Nanobody design against a bacterial CopG family transcriptional regulator

The nanobody covers a helix and a neighbouring strand on a bacterial CopG family transcriptional regulator. The helix has an acidic residue near one end and a run of small side chains that leave its backbone accessible. The strand offers basic side chains, along with backbone groups available for hydrogen bonding.

Target sequence: MVSQEKRIGVVALAIHDRQARAASVNSIISQYADLVVGRMGVPYRERGLSIIALLVDGNTDALGAMTGKLGNIPGVKVRSVLLTAAGRELSPKEDS

Starting nanobody (VHH): EVQLVESGGGLVQAGGSLRLSCVASGITISDDYLAWYRQPPGNERDWVATIEDGNTFYADSVKGRFTVSRDNAKNTLYLQMNSLEPEDTATYYCWDQDDRIWGQGTLVTVSS

Folding the sequences together gives this model.
């Protein structure tokens, strides 16, 4: 009965002071491990910043729960980009 | 001098509806990552709903009952709450991640 909209996308994290935040960040990602298809991270120590990209596949509400919890951590900024399932669109059609 | 001000909370019977407003001043909230959180009495703050780039996201406990929306012309974030349950009793906060600012909160009490 309940419609489950499934989306493939990317969740990007920018983490200030990774040493202080890593346990909280990893705990939340682990709670949502079923959404995560892949993970890439770059610890930019010279800039005091860590970037994590999560490749995700799951329903949009579960994605929102994960990003909401992550975004509440001080020093963490989170954004997501959701793609269409089986997407046929290669570019926006508004500026052709 | 950025400010978020919630309003619309109050006492409501179970099954009833409320619409919360979060008016932003000192910033424009268009295209921001905006969210509602709630803190039930004696408990930690829980995520409720998010609006990001025209996508909306809901906690499982509120899905189908709550609707988040944004009116850019009024610089206002809304939360329409329908079919309220006693478990929805909490102080509701709006959050603007881009400016990292919380509102002061508005209390919602749902009586059975």
């Amino acid at each position: 009965m309940v419609s489950q909209e499934k989306r493939i996308g990317v969740v990007a994290l920018a983490i200030h002071d990774r040493q202080a935040r890593a346990a909280s960040v990893n705990s939340i990602i682990s709670q949502y491990a079923d959404l995560v298809v892949g993970r890439m991270g770059v610890p930019y120590r010279e800039r005091g910043l860590s970037i994590i990209a999560l490749l995700v596949d799951g329903n949009t509400d579960a994605l929102g729960a994960m990003t909401g919890k992550l975004g509440n951590i001080p020093g963490v900024k989170v954004r997501s980009v959701l793609l269409t399932a089986a997407g046929r669109e290669l570019s926006p059609k508004e500026d052709s | 001098e950025v400010q978020l001000v919630e309003s619309g909370g109050g006492l409501v019977q179970a099954g009833g509806s409320l619409r919360l407003s979060c008016v932003a001043s000192g910033i424009t909230i268009s295209d921001d990552y905006l969210a509602w959180y709630r803190q039930p009495p004696g408990n930690e703050r829980d995520w409720v709903a998010t609006i990001e780039d025209g996508n909306t996201f809901y906690a499982d406990s509120v899905k189908g009952r709550f609707t988040v929306s944004r009116d850019n012309a009024k610089n206002t974030l809304y939360l329409q709450m329908n079919s309220l349950e006693p478990e929805d009793t909490a102080t509701y906060y709006c959050w603007d991640q881009d400016d990292r600012i919380w509102g002061q909160g508005t209390l919602v009490t749902v009586s059975s």

The structures here are predictions, and every binding outcome is inferred from them rather than measured. Residues are numbered sequentially along each chain, without an antibody numbering scheme.

In the starting model, the binder's framework lies against the helix: W47 covers target G64, A65 and G68, while Y37 and R45 reach target N72, and K63 pairs with target D61. Binder Y33 in CDR1 and F57 in CDR2 each span helix and strand. The binder's E52, D53 and D98 gather around target R79 on the strand. Each mutant is made from the incumbent, the best design so far, and compared with it. All mutations are in the binder.

Mutant 1. Y33E in CDR1 is combined with N55L and T56R in CDR2, and the modelled interface deteriorates sharply. In the starting design, Y33 rests against target T67 and R79 and hydrogen-bonds to T67 and the G68 backbone. Binder N55 lies against target L82, while T56 only grazes target T60 and D61. The mutant cannot be placed reliably on the target, so its contacts are unknown, and this comparison cannot assign the damage to any single mutation. The starting design remains the incumbent.

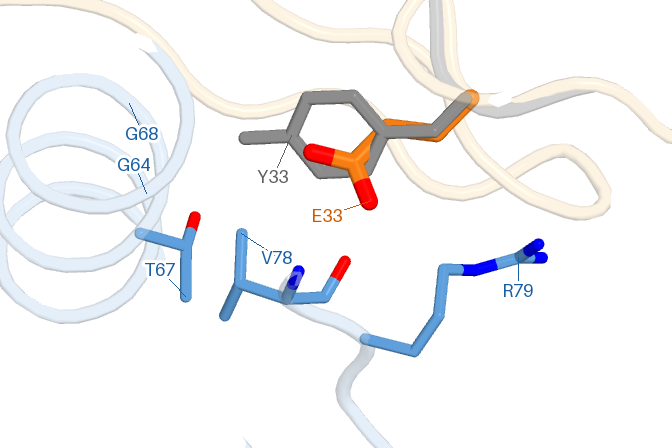
Y33E, with the mutant laid onto the earlier design's pose, showing the old side chain in gray, the new one in orange and target G64, T67, G68, V78 and R79 in blue. These views use one predicted model apiece and draw its polar contacts as dashes; the description keeps to bonds found in a majority of the models.

Mutant 2. Y58V in CDR2 is predicted to be beneficial. The tyrosine makes only glancing contact with target D61, whereas the valine hydrogen-bonds to that residue through its own backbone. Since the new bond comes from the main chain, the smaller side chain may help by letting this segment settle against the helix. Elsewhere, binder R100 loses its hydrogen bond to the backbone of target V76. Y58V is carried forward.

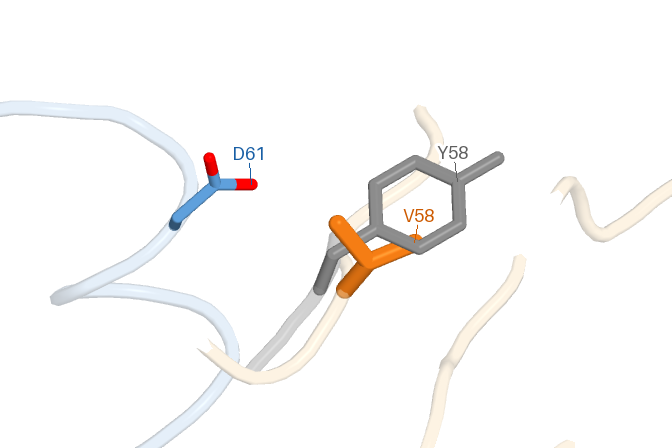
Y58V beside target D61.

Mutant 3. With D53Q in CDR2, predicted affinity is much lower. D53 forms a salt bridge with target R79, and the glutamine mutant has no dependable bound model. Glutamine can still hydrogen-bond, but it is longer and uncharged, which suggests that polarity alone is insufficient beside this arginine. D53 stays.

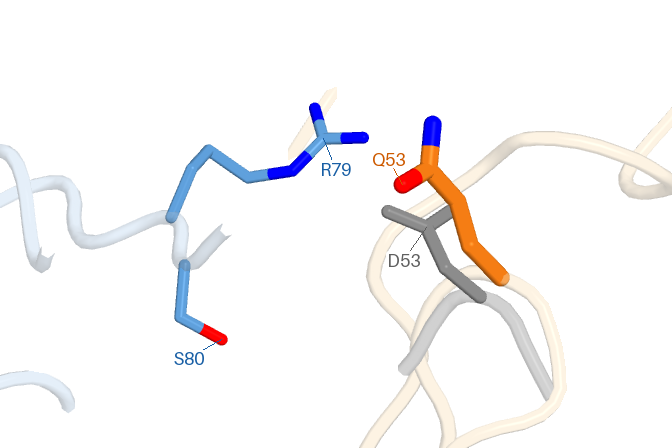
D53Q with target R79 and S80.

Mutant 4. D53K, at the same position, is predicted to be strongly deleterious. A partner of target R79 is replaced by a side chain that would be expected to repel it, and again no convincing binding arrangement emerges. Together with the glutamine result, this points to a need for negative charge here, although aspartate's short length could also matter. The incumbent is unchanged.

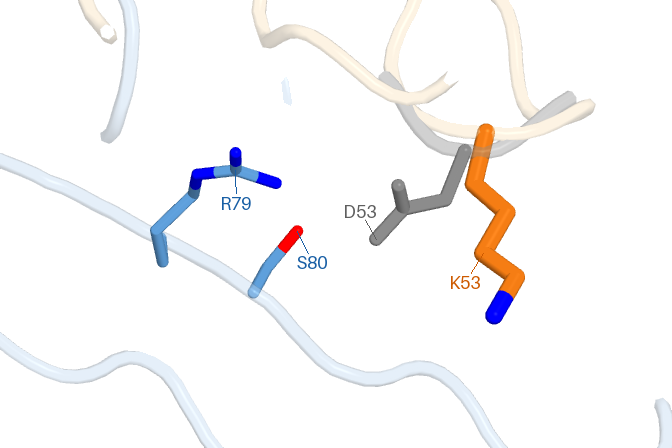
D53K with target R79 and S80.

Mutant 5. R100E reverses a charge in CDR3, and the modelled interface improves. In the incumbent, R100 lies against target K77, putting like charges close together. Glutamate preserves that packing and adds a salt bridge to the lysine, so the likely gain is the exchange of repulsion for attraction. It comes despite the loss of hydrogen bonds from the binder's D31 backbone to target R79 and from binder Y33 to target T67. R100E joins Y58V in the incumbent.

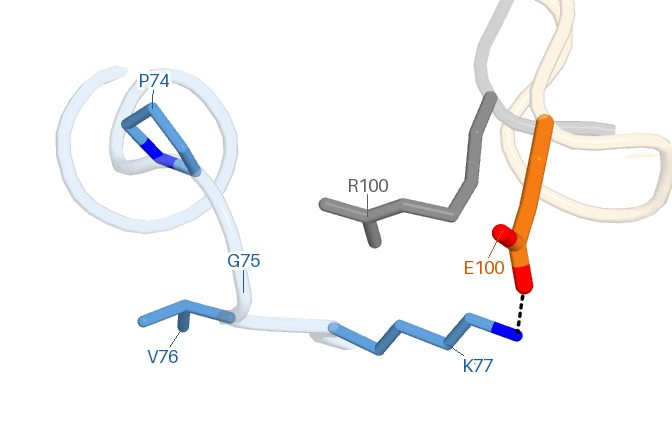
R100E alongside target P74, G75, V76 and K77.

Mutant 6. When Y33E is made alone, predicted affinity is far lower. The tyrosine at this stage rests on target V78 and R79, while the glutamate mutant gives no trustworthy pose. This mutation is therefore enough to disrupt the model without its companions from mutant 1. Being near target R79 evidently does not make every position suitable for an acid. Lost packing and added negative charge near the binder's existing acids are both plausible causes. Y33 is retained.

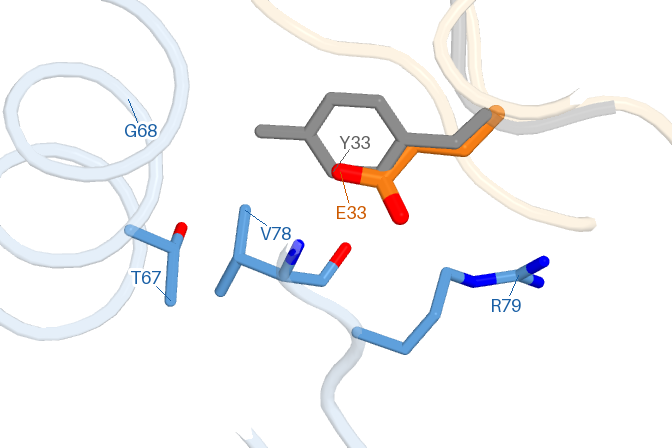
Y33E superimposed on the earlier design's pose, with target T67, G68, V78 and R79.

Mutant 7. The modelled interface deteriorates severely with F57I in CDR2. The phenyl ring lies across T60 and G64 of the target helix and reaches L82 on the strand, but the placement of the isoleucine mutant is too uncertain to describe. Glycine leaves an open patch on a helix, and a broad ring probably covers it better than a branched aliphatic side chain, even though both are hydrophobic. The mutation is dropped.

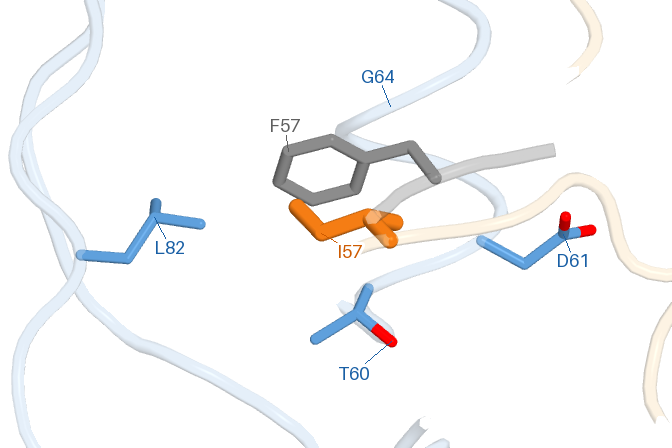
F57I with target T60, D61, G64 and L82.

Mutant 8. N55D in CDR2 is predicted to be neutral. The asparagine only brushes target L82 in the incumbent, and the aspartate forms a salt bridge with target R7. That new contact brings no clear advantage, perhaps because the attraction only repays the cost of drawing the charged groups away from water. The incumbent keeps N55.

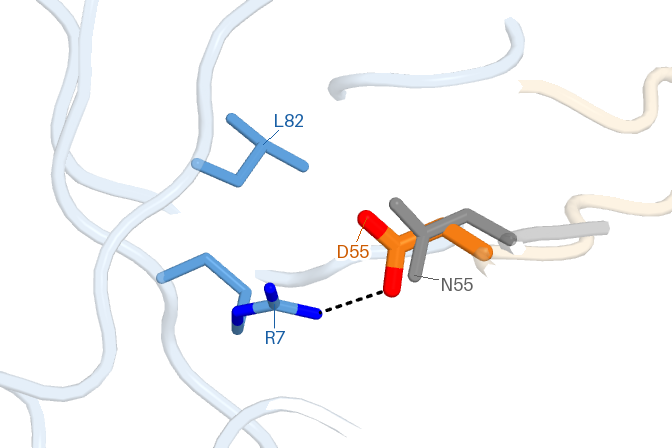
N55D with target R7 and L82.

Mutant 9. E52Q swaps an acid in CDR2 for its amide, and predicted affinity is lower. E52 packs against target R79 and S80, forms a salt bridge with the arginine, and hydrogen-bonds to the serine's backbone and side chain. Glutamine keeps the arginine packing and the backbone bond but gives up the rest. A regained hydrogen bond from the binder's D31 backbone to target R79 does not make up the difference. Because the side chains are so similar in shape, the carboxylate itself appears important, and E52 stays.

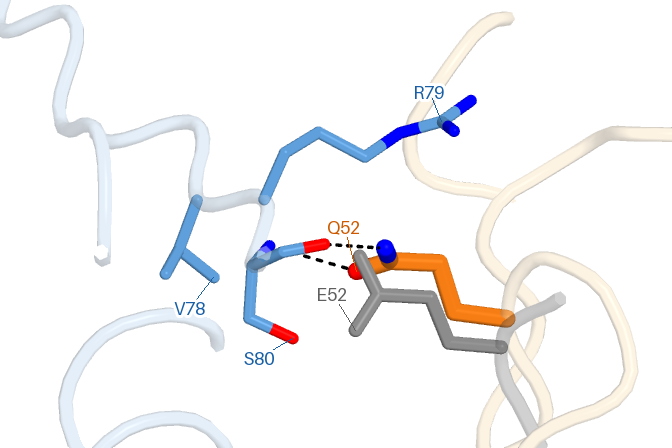
E52Q beside target V78, R79 and S80.

Mutant 10. Y33F leaves predicted affinity about the same. Phenylalanine sits against target V78 and R79 just as tyrosine does. The hydroxyl seems dispensable in this incumbent, consistent with Y33 having already lost its hydrogen bond to target T67 in mutant 5. The mutation is not carried forward.

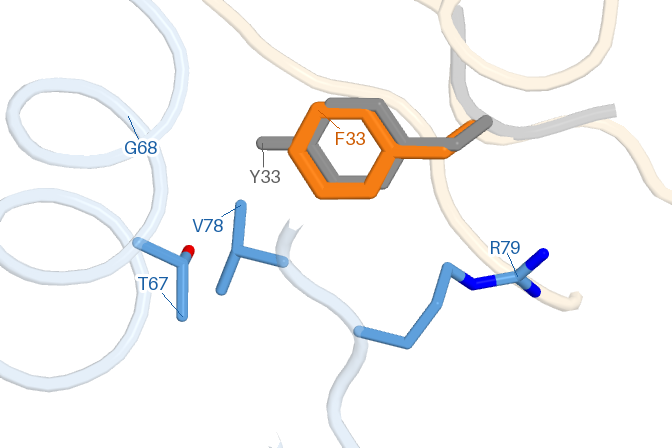
Y33F with target T67, G68, V78 and R79.

Mutant 11. With Y33R, predicted affinity is higher. Where tyrosine packs against target V78 and R79, arginine keeps the V78 contact and hydrogen-bonds to the side chain and backbone of target T67. Its long stem probably supplies some of the packing that the rings provide, while its tip donates hydrogen bonds to the helix. Glutamate is shorter and cannot donate such bonds when charged, which fits the contrast with mutant 6. Y33R enters the incumbent.

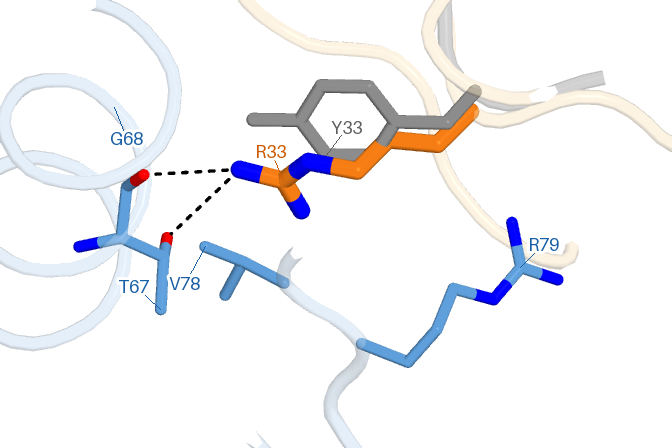
Y33R with target T67, G68, V78 and R79.

Mutant 12. T56L and F57W in CDR2 arrive with Q97N in CDR3, and together they are predicted to be beneficial. Neither threonine nor leucine at binder position 56 has a persistent target contact. W57 still covers target G64 and trades phenylalanine's packing on T60 and L82 for a hydrogen bond to the T60 backbone, which an indole NH can supply. N97 preserves glutamine's hydrogen bond to the target V78 backbone but loses its packing against K77 and V78. Elsewhere, the binder's D98 backbone gains a hydrogen bond to target K77, and binder K63 stops packing against target D61. Tryptophan's new bond is a possible source of the gain, but no mutant separates these contributions. All three mutations are carried forward.

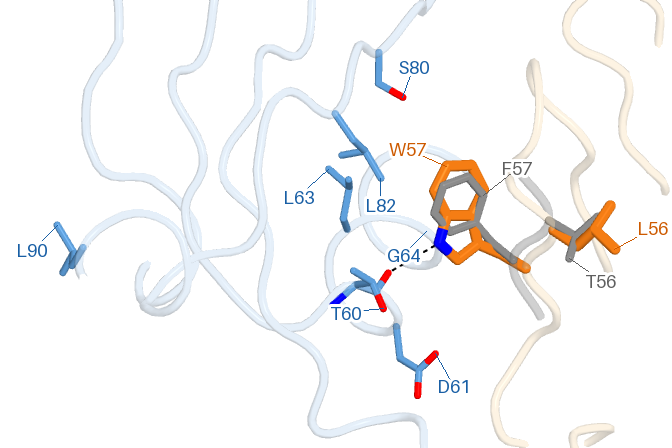
F57W and T56L with target T60, D61, L63, G64, S80, L82 and L90.

Mutant 13. E52D shortens the acidic side chain, and the modelled interface deteriorates greatly. Aspartate still hydrogen-bonds to the side chain of target S80, but it loses glutamate's packing on that serine, the bond to its backbone and the salt bridge to target R79. Binder D53 also loses its salt bridge to R79, while binder W57 gains contact with target L82. Glutamate's reach appears to hold this part of CDR2 in register with the strand, so charge alone is not enough. E52 is kept.

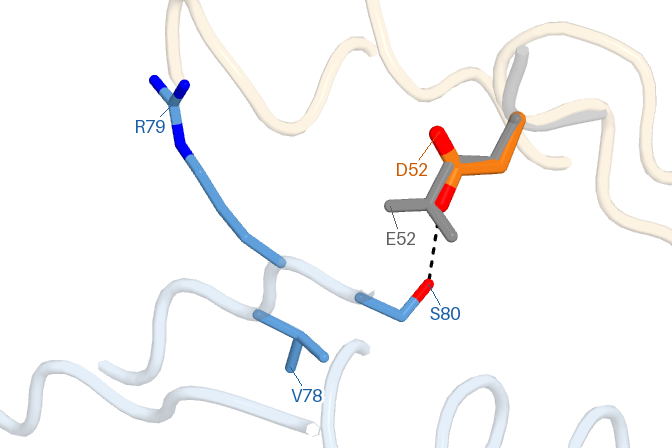
E52D beside target V78, R79 and S80.

Mutant 14. The combination of R33V in CDR1, E52Q in CDR2 and D98E in CDR3 is predicted to be highly deleterious. In the incumbent, all three positions touch target R79, and they also hydrogen-bond to target T67, S80 and K77, respectively. No reliable complex is obtained for the mutant. E52Q is unfavorable alone in an earlier background, but the effects of R33V and D98E cannot be separated from it or from each other. The incumbent stands.

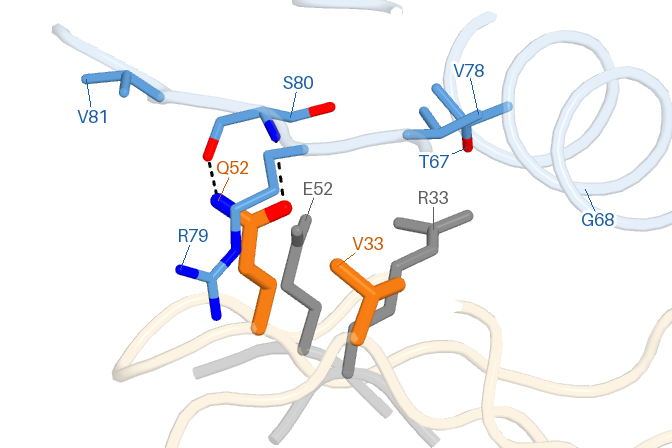
R33V and E52Q with target T67, G68, V78, R79, S80 and V81.

Mutant 15. Predicted affinity is much lower with W57I. Isoleucine packs against target T60 and G64 but cannot make tryptophan's hydrogen bond to the T60 backbone. That bond is unlikely to be the whole explanation, since phenylalanine also lacks it and fares far better than isoleucine in mutant 7. A preference for a flat aromatic surface fits both comparisons. W57 remains.

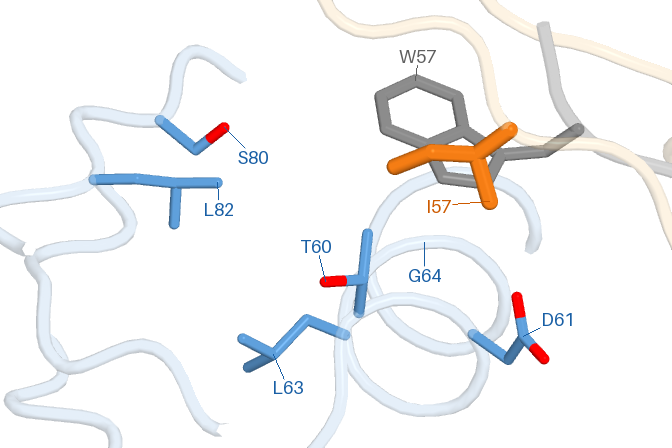
W57I with target T60, D61, L63, G64, S80 and L82.

Mutant 16. E52Y is predicted to be severely deleterious. It removes the carboxylate that pairs with target R79 and hydrogen-bonds to target S80, and the mutant finds no well-defined position on the target. A bulky, neutral ring presumably cannot supply the combination of charge and fit that glutamate provides. The incumbent keeps E52.

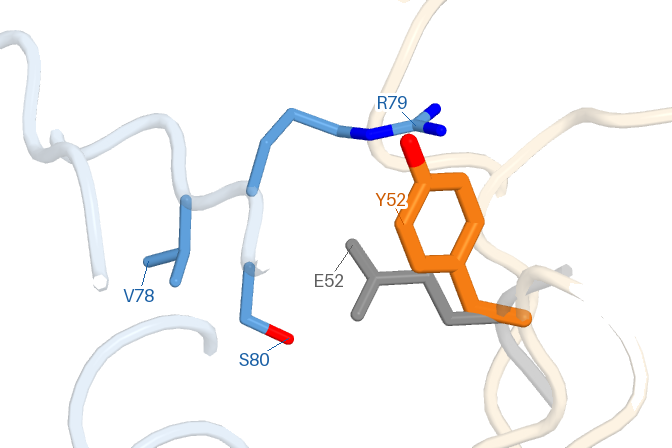
E52Y overlaid on the earlier design's pose, with target V78, R79 and S80.

The best design overall is mutant 12, which carries Y33R, T56L, F57W, Y58V, Q97N and R100E. Its predicted affinity is far higher than that of the starting nanobody, and its interface is modelled with confidence.

Final sequence: EVQLVESGGGLVQAGGSLRLSCVASGITISDDRLAWYRQPPGNERDWVATIEDGNLWVADSVKGRFTVSRDNAKNTLYLQMNSLEPEDTATYYCWDNDDEIWGQGTLVTVSS

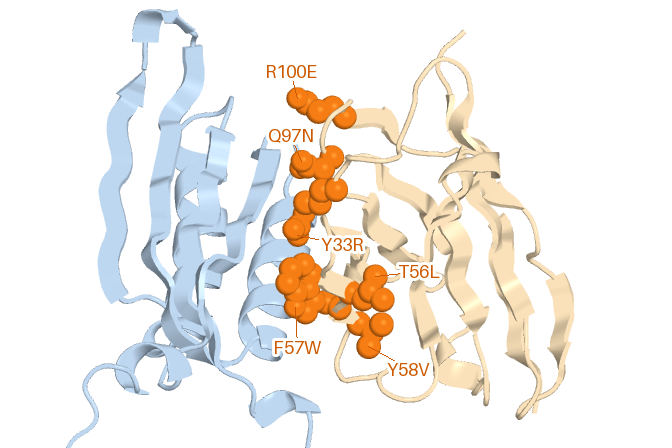
The whole final complex, with the target in pale blue, the binder in pale orange and the side chains that differ from the start as orange spheres.

Along the target strand, the predictions favor well-placed acids. Binder position 52 prefers glutamate, which reaches target R79 and S80, and position 53 prefers aspartate against the same arginine. Glutamate at binder position 100 complements target K77. Binder D98 and N97 also engage the strand, through a salt bridge to target R79 and a hydrogen bond to the target V78 backbone, though neither position is tested alone.

Along the helix, the models favor an aromatic ring at binder position 57 over target G64, and arginine at position 33 to link target T67 with the strand. Tyrosine and phenylalanine are tolerated at 33. Valine is preferred to tyrosine at binder position 58, where the backbone meets target D61. The binder's framework residues Y37, R45, W47 and K63 contact the helix in both the starting and final models, but alternatives are untested.

The predictions argue against glutamate at binder position 33, isoleucine at 57, neutralizing or reversing the charge at 53, and shortening, neutralizing or enlarging E52. They favor a binder whose side chains match this surface in reach and shape as well as in charge.